Client: Which surface does my antibody Fv cover on its target, a plasmid stabilization protein from Collinsella?

Target sequence: MAYRVYFANSVLDFIDEHVTSERVFERIEAYRELLESYPYLGAAYDPEYAAAQPPIPCRRLPIPDTPFTMYYAVDDEAQAVNVFYLDFSAANPRYRFRYLD

Starting Fv: VH: QVQLQESGPGLVEPSGTLSLTCAVSGGKILGFYAWTWVRQTPGTGLEWIGEIAPKGRTNYNPSLKSRVTISVDKSKNQFSLKLSSVIAADTAAYYCARAGPSWSAFRYWGQGTLVTVSS VL: DIQMTQSPSSLSASVGDRVSITCRASQNIGRSLNWYQQKPGKAPKLLINAASNSYSGVPSRVSGSGSGTDFTLTISSLQSEDFATYYCQQSYSPPYTFGQGTKVEIK

Modelled complex:
Amino acid sequence: MAYRVYFANSVLDFIDEHVTSERVFERIEAYRELLESYPYLGAAYDPEYAAAQPPIPCRRLPIPDTPFTMYYAVDDEAQAVNVFYLDFSAANPRYRFRYLD
Amino acid sequence: QVQLQESGPGLVEPSGTLSLTCAVSGGKILGFYAWTWVRQTPGTGLEWIGEIAPKGRTNYNPSLKSRVTISVDKSKNQFSLKLSSVIAADTAAYYCARAGPSWSAFRYWGQGTLVTVSS
Amino acid sequence: DIQMTQSPSSLSASVGDRVSITCRASQNIGRSLNWYQQKPGKAPKLLINAASNSYSGVPSRVSGSGSGTDFTLTISSLQSEDFATYYCQQSYSPPYTFGQGTKVEIK
Repeated sequence: MAYRVYFANSVLDFIDEHVTSERVFERIEAYRELLESYPYLGAAYDPEYAAAQPPIPCRRLPIPDTPFTMYYAVDDEAQAVNVFYLDFSAANPRYRFRYLD
Repeated sequence: QVQLQESGPGLVEPSGTLSLTCAVSGGKILGFYAWTWVRQTPGTGLEWIGEIAPKGRTNYNPSLKSRVTISVDKSKNQFSLKLSSVIAADTAAYYCARAGPSWSAFRYWGQGTLVTVSS
Repeated sequence: DIQMTQSPSSLSASVGDRVSITCRASQNIGRSLNWYQQKPGKAPKLLINAASNSYSGVPSRVSGSGSGTDFTLTISSLQSEDFATYYCQQSYSPPYTFGQGTKVEIK
């Protein structure tokens, strides 16, 4: 059973600004494809993490061999994965979720 | 910001080959985006022609597949359309566009160029 | 091929009116539905992707809704810059197909 993965426009803008390597593009696409079959692949984000509270309940997925982490919500009724935030994995958590749609 | 611009002859004789080039600026033809051609006529409306990935994989509208070739020249940061054996019904405005990853909202479009098939 | 049917084909409305345009897919396409605005002599401009996600710079009065086969674009208070032709487009499977368009004209 396959989900459809949708990227928020702000995430696409982030990719356009910060991703310049074909290898990193390919890793992002590979993990987008994995999320189609395994929407729960990422770990549930701790909603009590005081330094960086998400705007909605979500999951986090560090993308291996890239400097980036994907944040997304699963909508099982719609069979959709909504990637709403992407950032450097090493970024200071105090600034997480600062750019959103 | 990514910008796209079509160029090529505006008049093509019947049975000839329509040939257009899309120049991309403000970004490079690389990554997981698809580089796309769409056309528009009053009679058929908007019609997706096909797309090419930067590594060369193509996908064409089955209705046009036997006549369509889309190619990319990464060194010039351009991609191109050839449509062979044209007929009057191929008269249309032709647009190049960049499709989003994995599925196809067309975020960036060229201005369009009219191609007329006439003797 | 997935057929996309828009209705109405045209409408006349006044500034301030609420207008709705519907789009029906010939099969379930989930949320894989995009909306474009096109003015004469210009390329289409993306307004909405994934049925309801507004693109940056799109006024809040313009919204999309629906899933499956039935989709709606709504302009809650029509403005002079909204007079244009609107197209839906399915991005579920190739060939990606467009609706026939809905022309919104000033009354």

Consultant: The light chain (LC) covers strand residues Arg4, Tyr6 and Asn82 and reaches Asn9. The heavy chain (HC) covers a helical surface including Leu12, Asp16, Glu22 and Phe25. Binder residues carry HC or LC, with sequential numbering along each chain; all others are the target's. Every structure and binding verdict here is computed, not measured.

Client: Where does HC p.Gly31Ile stand against the starting design?

Consultant: About level, by prediction. This CDR-H1 position trades a faint touch on Phe25 for one on Glu22, so the added bulk finds little to grip. The start remains the running best.

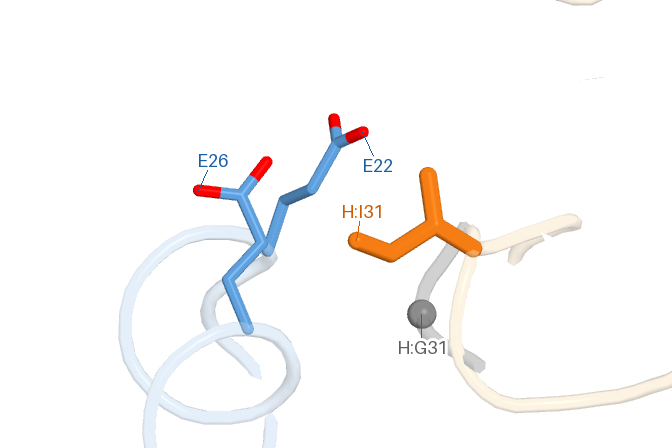
HC p.Gly31Ile near target Glu22 and Glu26, with the old binder laid onto the new pose, the old side chain gray, the new orange and target residues blue. Here and below, any dashes link polar atoms that lie close in one sampled model; the discussion ignores those that don't recur across predictions.

Client: Is HC p.Ser102Asn with LC p.Tyr92Asp better, worse or tied?

Consultant: Predicted better, and it becomes the running best. In CDR-H3, HC Ser102 only grazes the target, whereas asparagine hydrogen-bonds to the Val5 backbone and packs against Arg32. In CDR-L3, LC Asp92 replaces tyrosine's packing and backbone hydrogen bond to Arg4 with a salt bridge, and LC Asn28 gains a backbone bond there. Both replacements suit polar partners, but neither is tested alone.

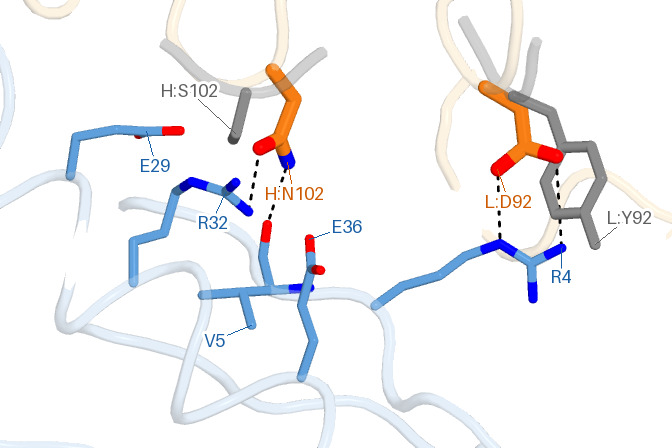
HC p.Ser102Asn and LC p.Tyr92Asp with target Arg4, Val5 and Arg32.

Client: Should HC p.Tyr33Leu with LC p.Gly30Tyr keep, gain or lose binding?

Consultant: It is likely to lose binding, so it is dropped. HC Tyr33 in CDR-H1 hydrogen-bonds to Asp16 and lies against Phe25; leucine, shorter and without a hydroxyl, does neither. LC Tyr30 in CDR-L1 adds packing on Arg4, but the LC Asn28 bond disappears.

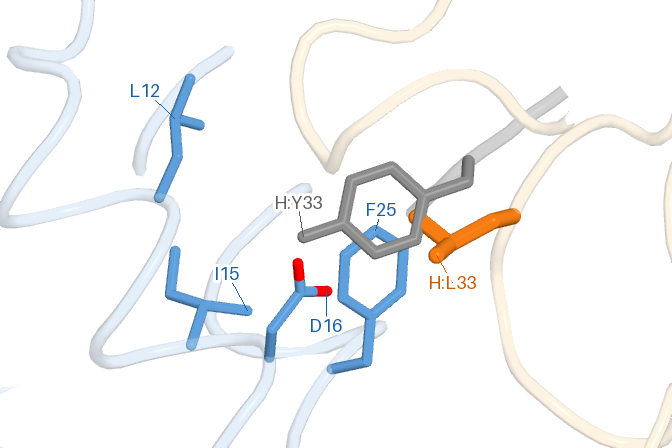
HC p.Tyr33Leu with target Asp16 and Phe25.

Client: How does LC p.Ser54Leu with LC p.Asp92Tyr compare?

Consultant: It is predicted to trail the running best. LC position 54 in CDR-L2 still bonds to Asn9 through its backbone, which needs no particular side chain. Tyrosine resumes its old Arg4 contacts at the expense of the salt bridge, a plausible cost despite new contacts elsewhere.

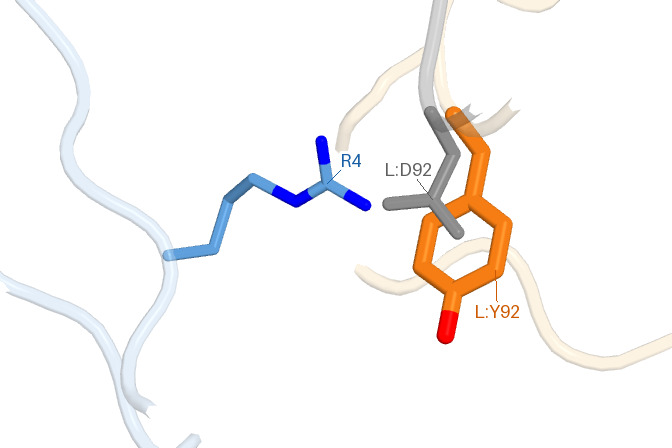
LC p.Asp92Tyr with target Arg4.

Client: What verdict does HC p.Arg107Phe with LC p.Asp92Ser get?

Consultant: Far worse, as modelled. HC Arg107 in CDR-H3 pairs with Asp13, while phenylalanine merely brushes Asn9. LC Ser92 lets go of Arg4. Losing a salt bridge on each chain probably explains the drop.

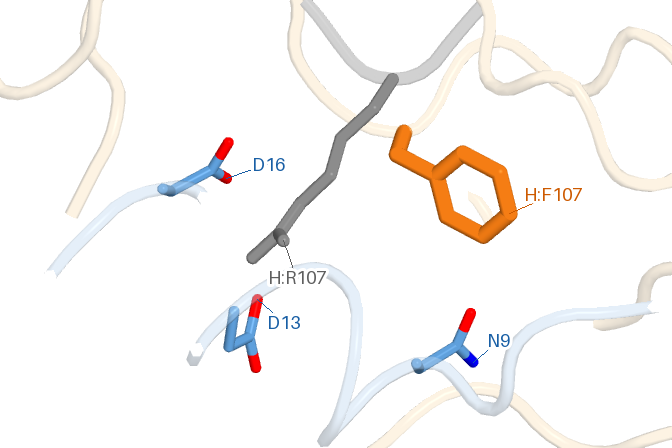
HC p.Arg107Phe with target Asn9, Asp13 and Asp16.

Client: What happens to binding with HC p.Gly100Leu?

Consultant: It is expected to weaken. This CDR-H3 glycine has no lasting contact, and leucine reaches Leu12. However, LC Asn28 and LC Arg31 lose their backbone bonds to the strand, suggesting that the bulk shifts the fit.

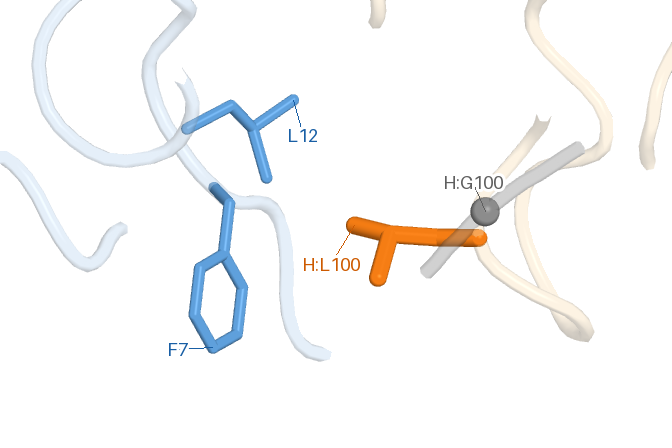
HC p.Gly100Leu with target Phe7 and Leu12.

Client: Where does LC p.Asn49Asp land?

Consultant: Behind the running best in the prediction. This framework asparagine hydrogen-bonds to Asn9, which aspartate scarcely reaches, perhaps because it cannot donate a hydrogen bond. LC Arg31 also loses its hold on Tyr6.

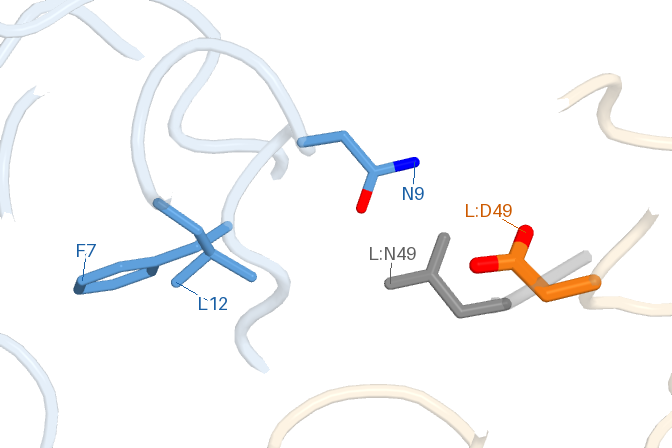
LC p.Asn49Asp with target Phe7, Asn9 and Leu12.

Client: How would you label LC p.Asn49His with LC p.Tyr55Trp?

Consultant: Predicted far worse. Histidine keeps the bond to Asn9, while tryptophan in CDR-L2 keeps tyrosine's packing there but loses its hydrogen bond. HC Phe32 also leaves Ile15. Two enlarged residues may crowd Asn9, though the contacts hardly explain so large a drop.

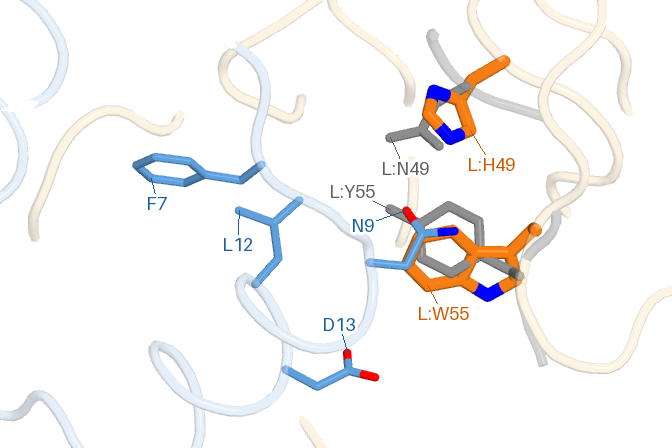
LC p.Asn49His and LC p.Tyr55Trp with target Asn9 and its neighbors.

Client: Does LC p.Asn53Asp keep, gain or lose binding?

Consultant: It is likely to gain, and is carried forward. The CDR-L2 asparagine just skims Phe7 and Asn9. Aspartate packs against Asn9 and forms hydrogen bonds involving both its backbone and side chain. Carboxylates accept bonds well from exposed amide groups near the start of a helix, which may be the advantage here.

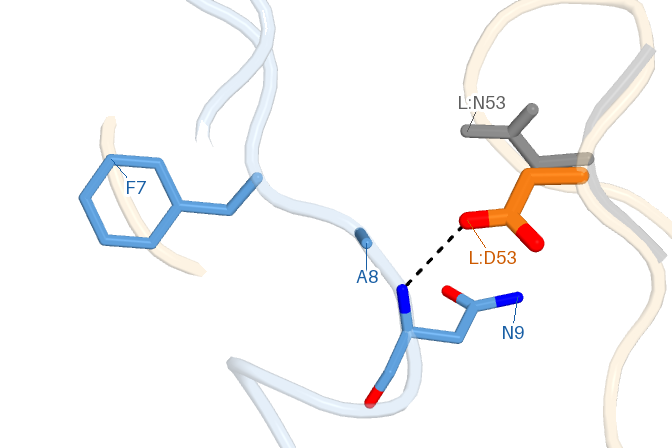
LC p.Asn53Asp with target Phe7, Ala8 and Asn9.

Client: Where does HC p.Gly31Ile stand on this background?

Consultant: Predicted level, so glycine stays. Isoleucine turns a light touch on Glu22 into packing, but HC Phe32 loses Ile15, and the two may cancel.

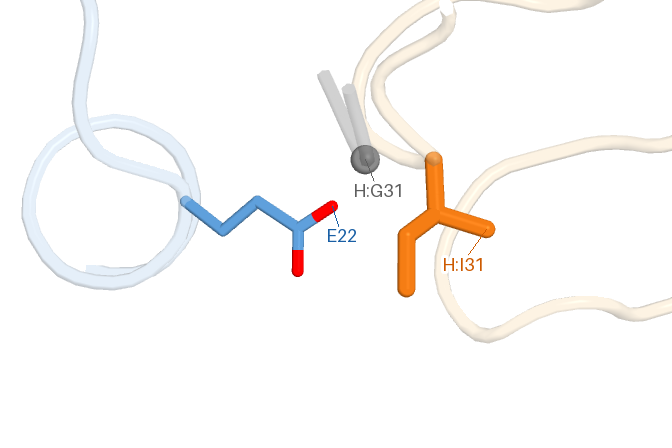
HC p.Gly31Ile with target Glu22.

Client: Better, worse or tie for LC p.Tyr55Gln?

Consultant: A computed tie, and it is not kept. Tyrosine now barely meets Asn9. Glutamine hydrogen-bonds to it, but LC Asp53 loses its own bonds there, as though one partner simply displaces another.

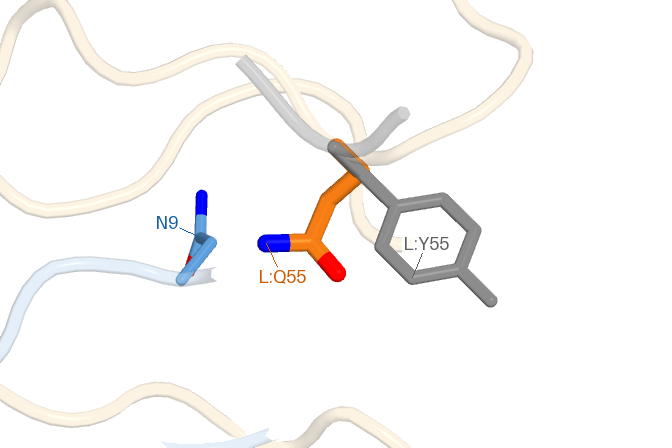
LC p.Tyr55Gln with target Asn9.

Client: How does binding respond to LC p.Asn28Trp with LC p.Ser32Tyr?

Consultant: A large loss is expected. Both lie in CDR-L1. Tryptophan gives up asparagine's backbone bond to Arg4 and finds nothing else. Tyrosine packs on Arg4 where serine sits lightly beside Arg4 and Tyr6, and neighboring LC Arg31 loses its bonds to Tyr6 and Asn82. The bulk may push the loop off the strand.

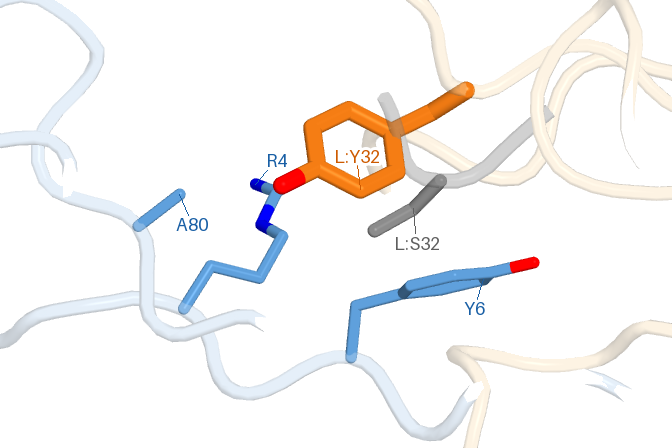
LC p.Ser32Tyr with target Arg4, Tyr6 and Ala80.

Client: How does HC p.Leu30Gly with LC p.Tyr55Ala rank?

Consultant: Ahead in the prediction, making it the running best. HC position 30 in CDR-H1 gives up packing on Phe25, and LC position 55 still only grazes Asn9. The gains appear elsewhere: the HC Gly31 backbone bonds to Glu22, HC Pro101 packs on Phe7, and HC Arg107 bonds to Asn9. Smaller side chains may let the loops settle, outweighing the lost HC Lys74 bridge to Glu22 and LC Asn49 bond to Asn9. The credit belongs to the pair.

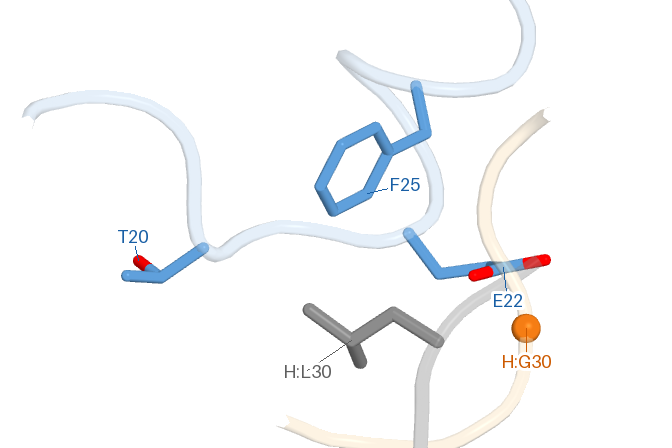
HC p.Leu30Gly with target Thr20, Glu22 and Phe25.

Client: What label fits HC p.Arg107Trp?

Consultant: Worse, by prediction. Arginine now bridges both Asp13 and Asp16, bonds to Asn9 and packs on Leu12. Tryptophan offers only packing, on Asn9 and Leu12, so the positive charge appears to matter.

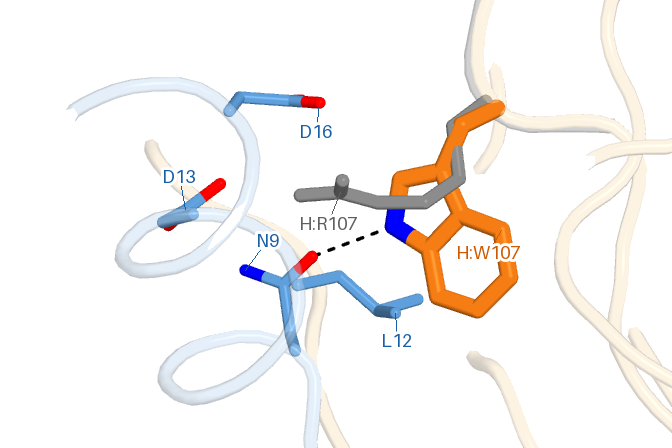
HC p.Arg107Trp with target Asn9, Leu12, Asp13 and Asp16.

Client: Is LC p.Ser32Arg expected to keep, gain or lose binding?

Consultant: It is likely to lose a great deal. Serine here makes two hydrogen bonds with Tyr6. Arginine forfeits both and lies against Arg4, bringing like charges together. Its size and its charge are both probable liabilities.

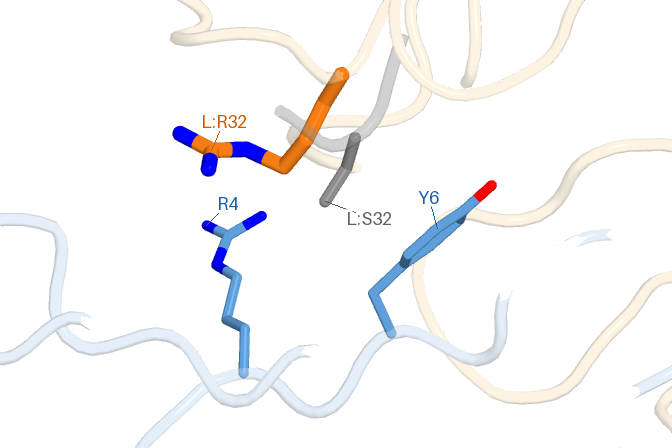
LC p.Ser32Arg with target Arg4 and Tyr6.

Client: Where does HC p.Arg107Ile with LC p.Ser32Tyr fall?

Consultant: Far behind, as modelled. Isoleucine abandons both salt bridges and hardly touches Leu12. Tyrosine exchanges serine's Tyr6 bonds for packing on Arg4. Being uncharged, it suggests that bulk alone may be unwelcome there, although the pairing leaves that uncertain.

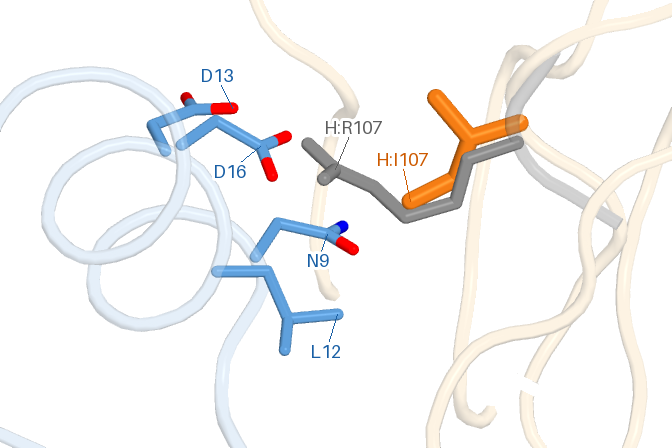
HC p.Arg107Ile with target Asn9, Leu12, Asp13 and Asp16.

Client: How do you class LC p.Arg31Val with LC p.Asp53Phe?

Consultant: Predicted far worse. Valine in CDR-L1 retains arginine's packing on Tyr6 but not its bonds to Tyr6 and Asn82. Phenylalanine leaves aspartate's Asn9 network to rest against Tyr6 and Asn82. Hydrophobic contact seems a poor substitute for these hydrogen bonds.

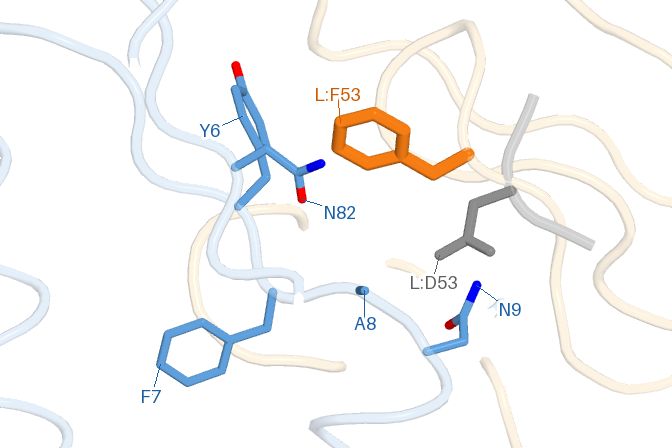
LC p.Asp53Phe with target Tyr6, Asn9 and Asn82.

Client: What does HC p.Pro101Ile with LC p.Ala55Tyr do to binding?

Consultant: A loss is predicted. HC Pro101 in CDR-H3 nestles against Phe7, Leu12 and Arg32, while isoleucine only brushes Glu29, and HC Trp103 loses Arg4 and Glu36. Proline's ring may hold the loop in shape. LC Tyr55 packs more closely on Asn9 than alanine does, but its separate effect is unknown.

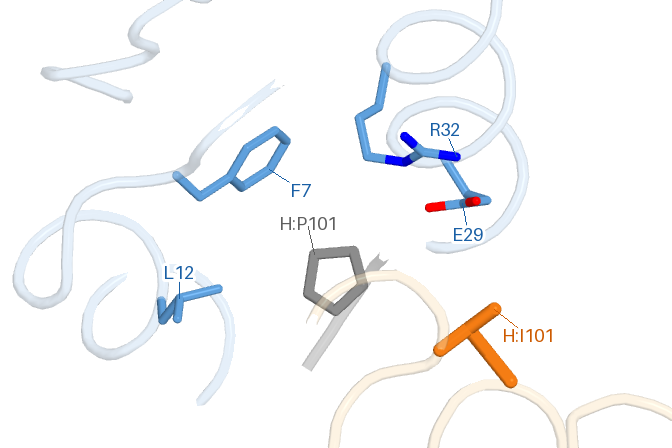
HC p.Pro101Ile with target Phe7, Leu12, Glu29 and Arg32.

Client: Which design comes out best overall?

Consultant: The mutant carrying HC p.Leu30Gly, HC p.Ser102Asn, LC p.Asn53Asp, LC p.Tyr55Ala and LC p.Tyr92Asp. It is predicted to bind far better than the start, with a confidently modelled interface.

Final Fv: VH: QVQLQESGPGLVEPSGTLSLTCAVSGGKIGGFYAWTWVRQTPGTGLEWIGEIAPKGRTNYNPSLKSRVTISVDKSKNQFSLKLSSVIAADTAAYYCARAGPNWSAFRYWGQGTLVTVSS VL: DIQMTQSPSSLSASVGDRVSITCRASQNIGRSLNWYQQKPGKAPKLLINAASDSASGVPSRVSGSGSGTDFTLTISSLQSEDFATYYCQQSDSPPYTFGQGTKVEIK

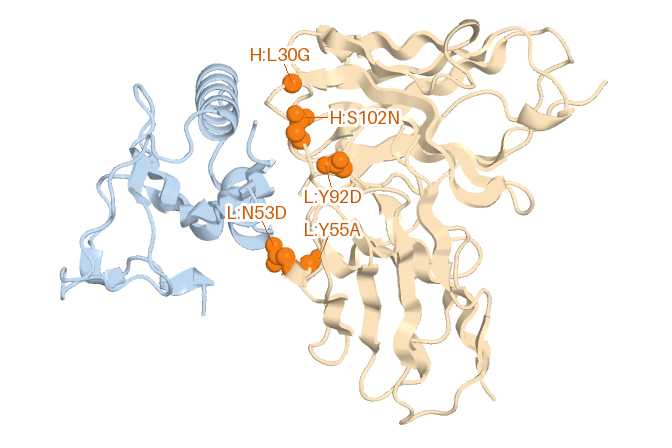
The final complex, with the target pale blue, the binder pale orange and side chains that differ from the start as orange spheres.

Client: What does this target want from a binder?

Consultant: The predictions favor matched charges: LC Asp92 opposite Arg4, HC Arg107 across Asp13 and Asp16, and HC Arg98 at Asp16. They favor hydrogen bonds from LC Asp53 to Asn9, HC Tyr33 to Asp16, LC Arg31 to Tyr6 and Asn82, and a small LC Ser32 to Tyr6. Rings supply much of the packing: HC Phe32 on Phe7, Ile15 and Phe25, HC Pro101 on Phe7 and Leu12, and HC Trp103 along the strand, with HC Asn102 against Arg32. Small residues at HC 30 and LC 55 are favored together.

The predictions argue against bulk at LC 32 or HC 100, aspartate at LC 49, positive charge beside Arg4, and trading salt bridges or hydrogen bonds for hydrophobic packing.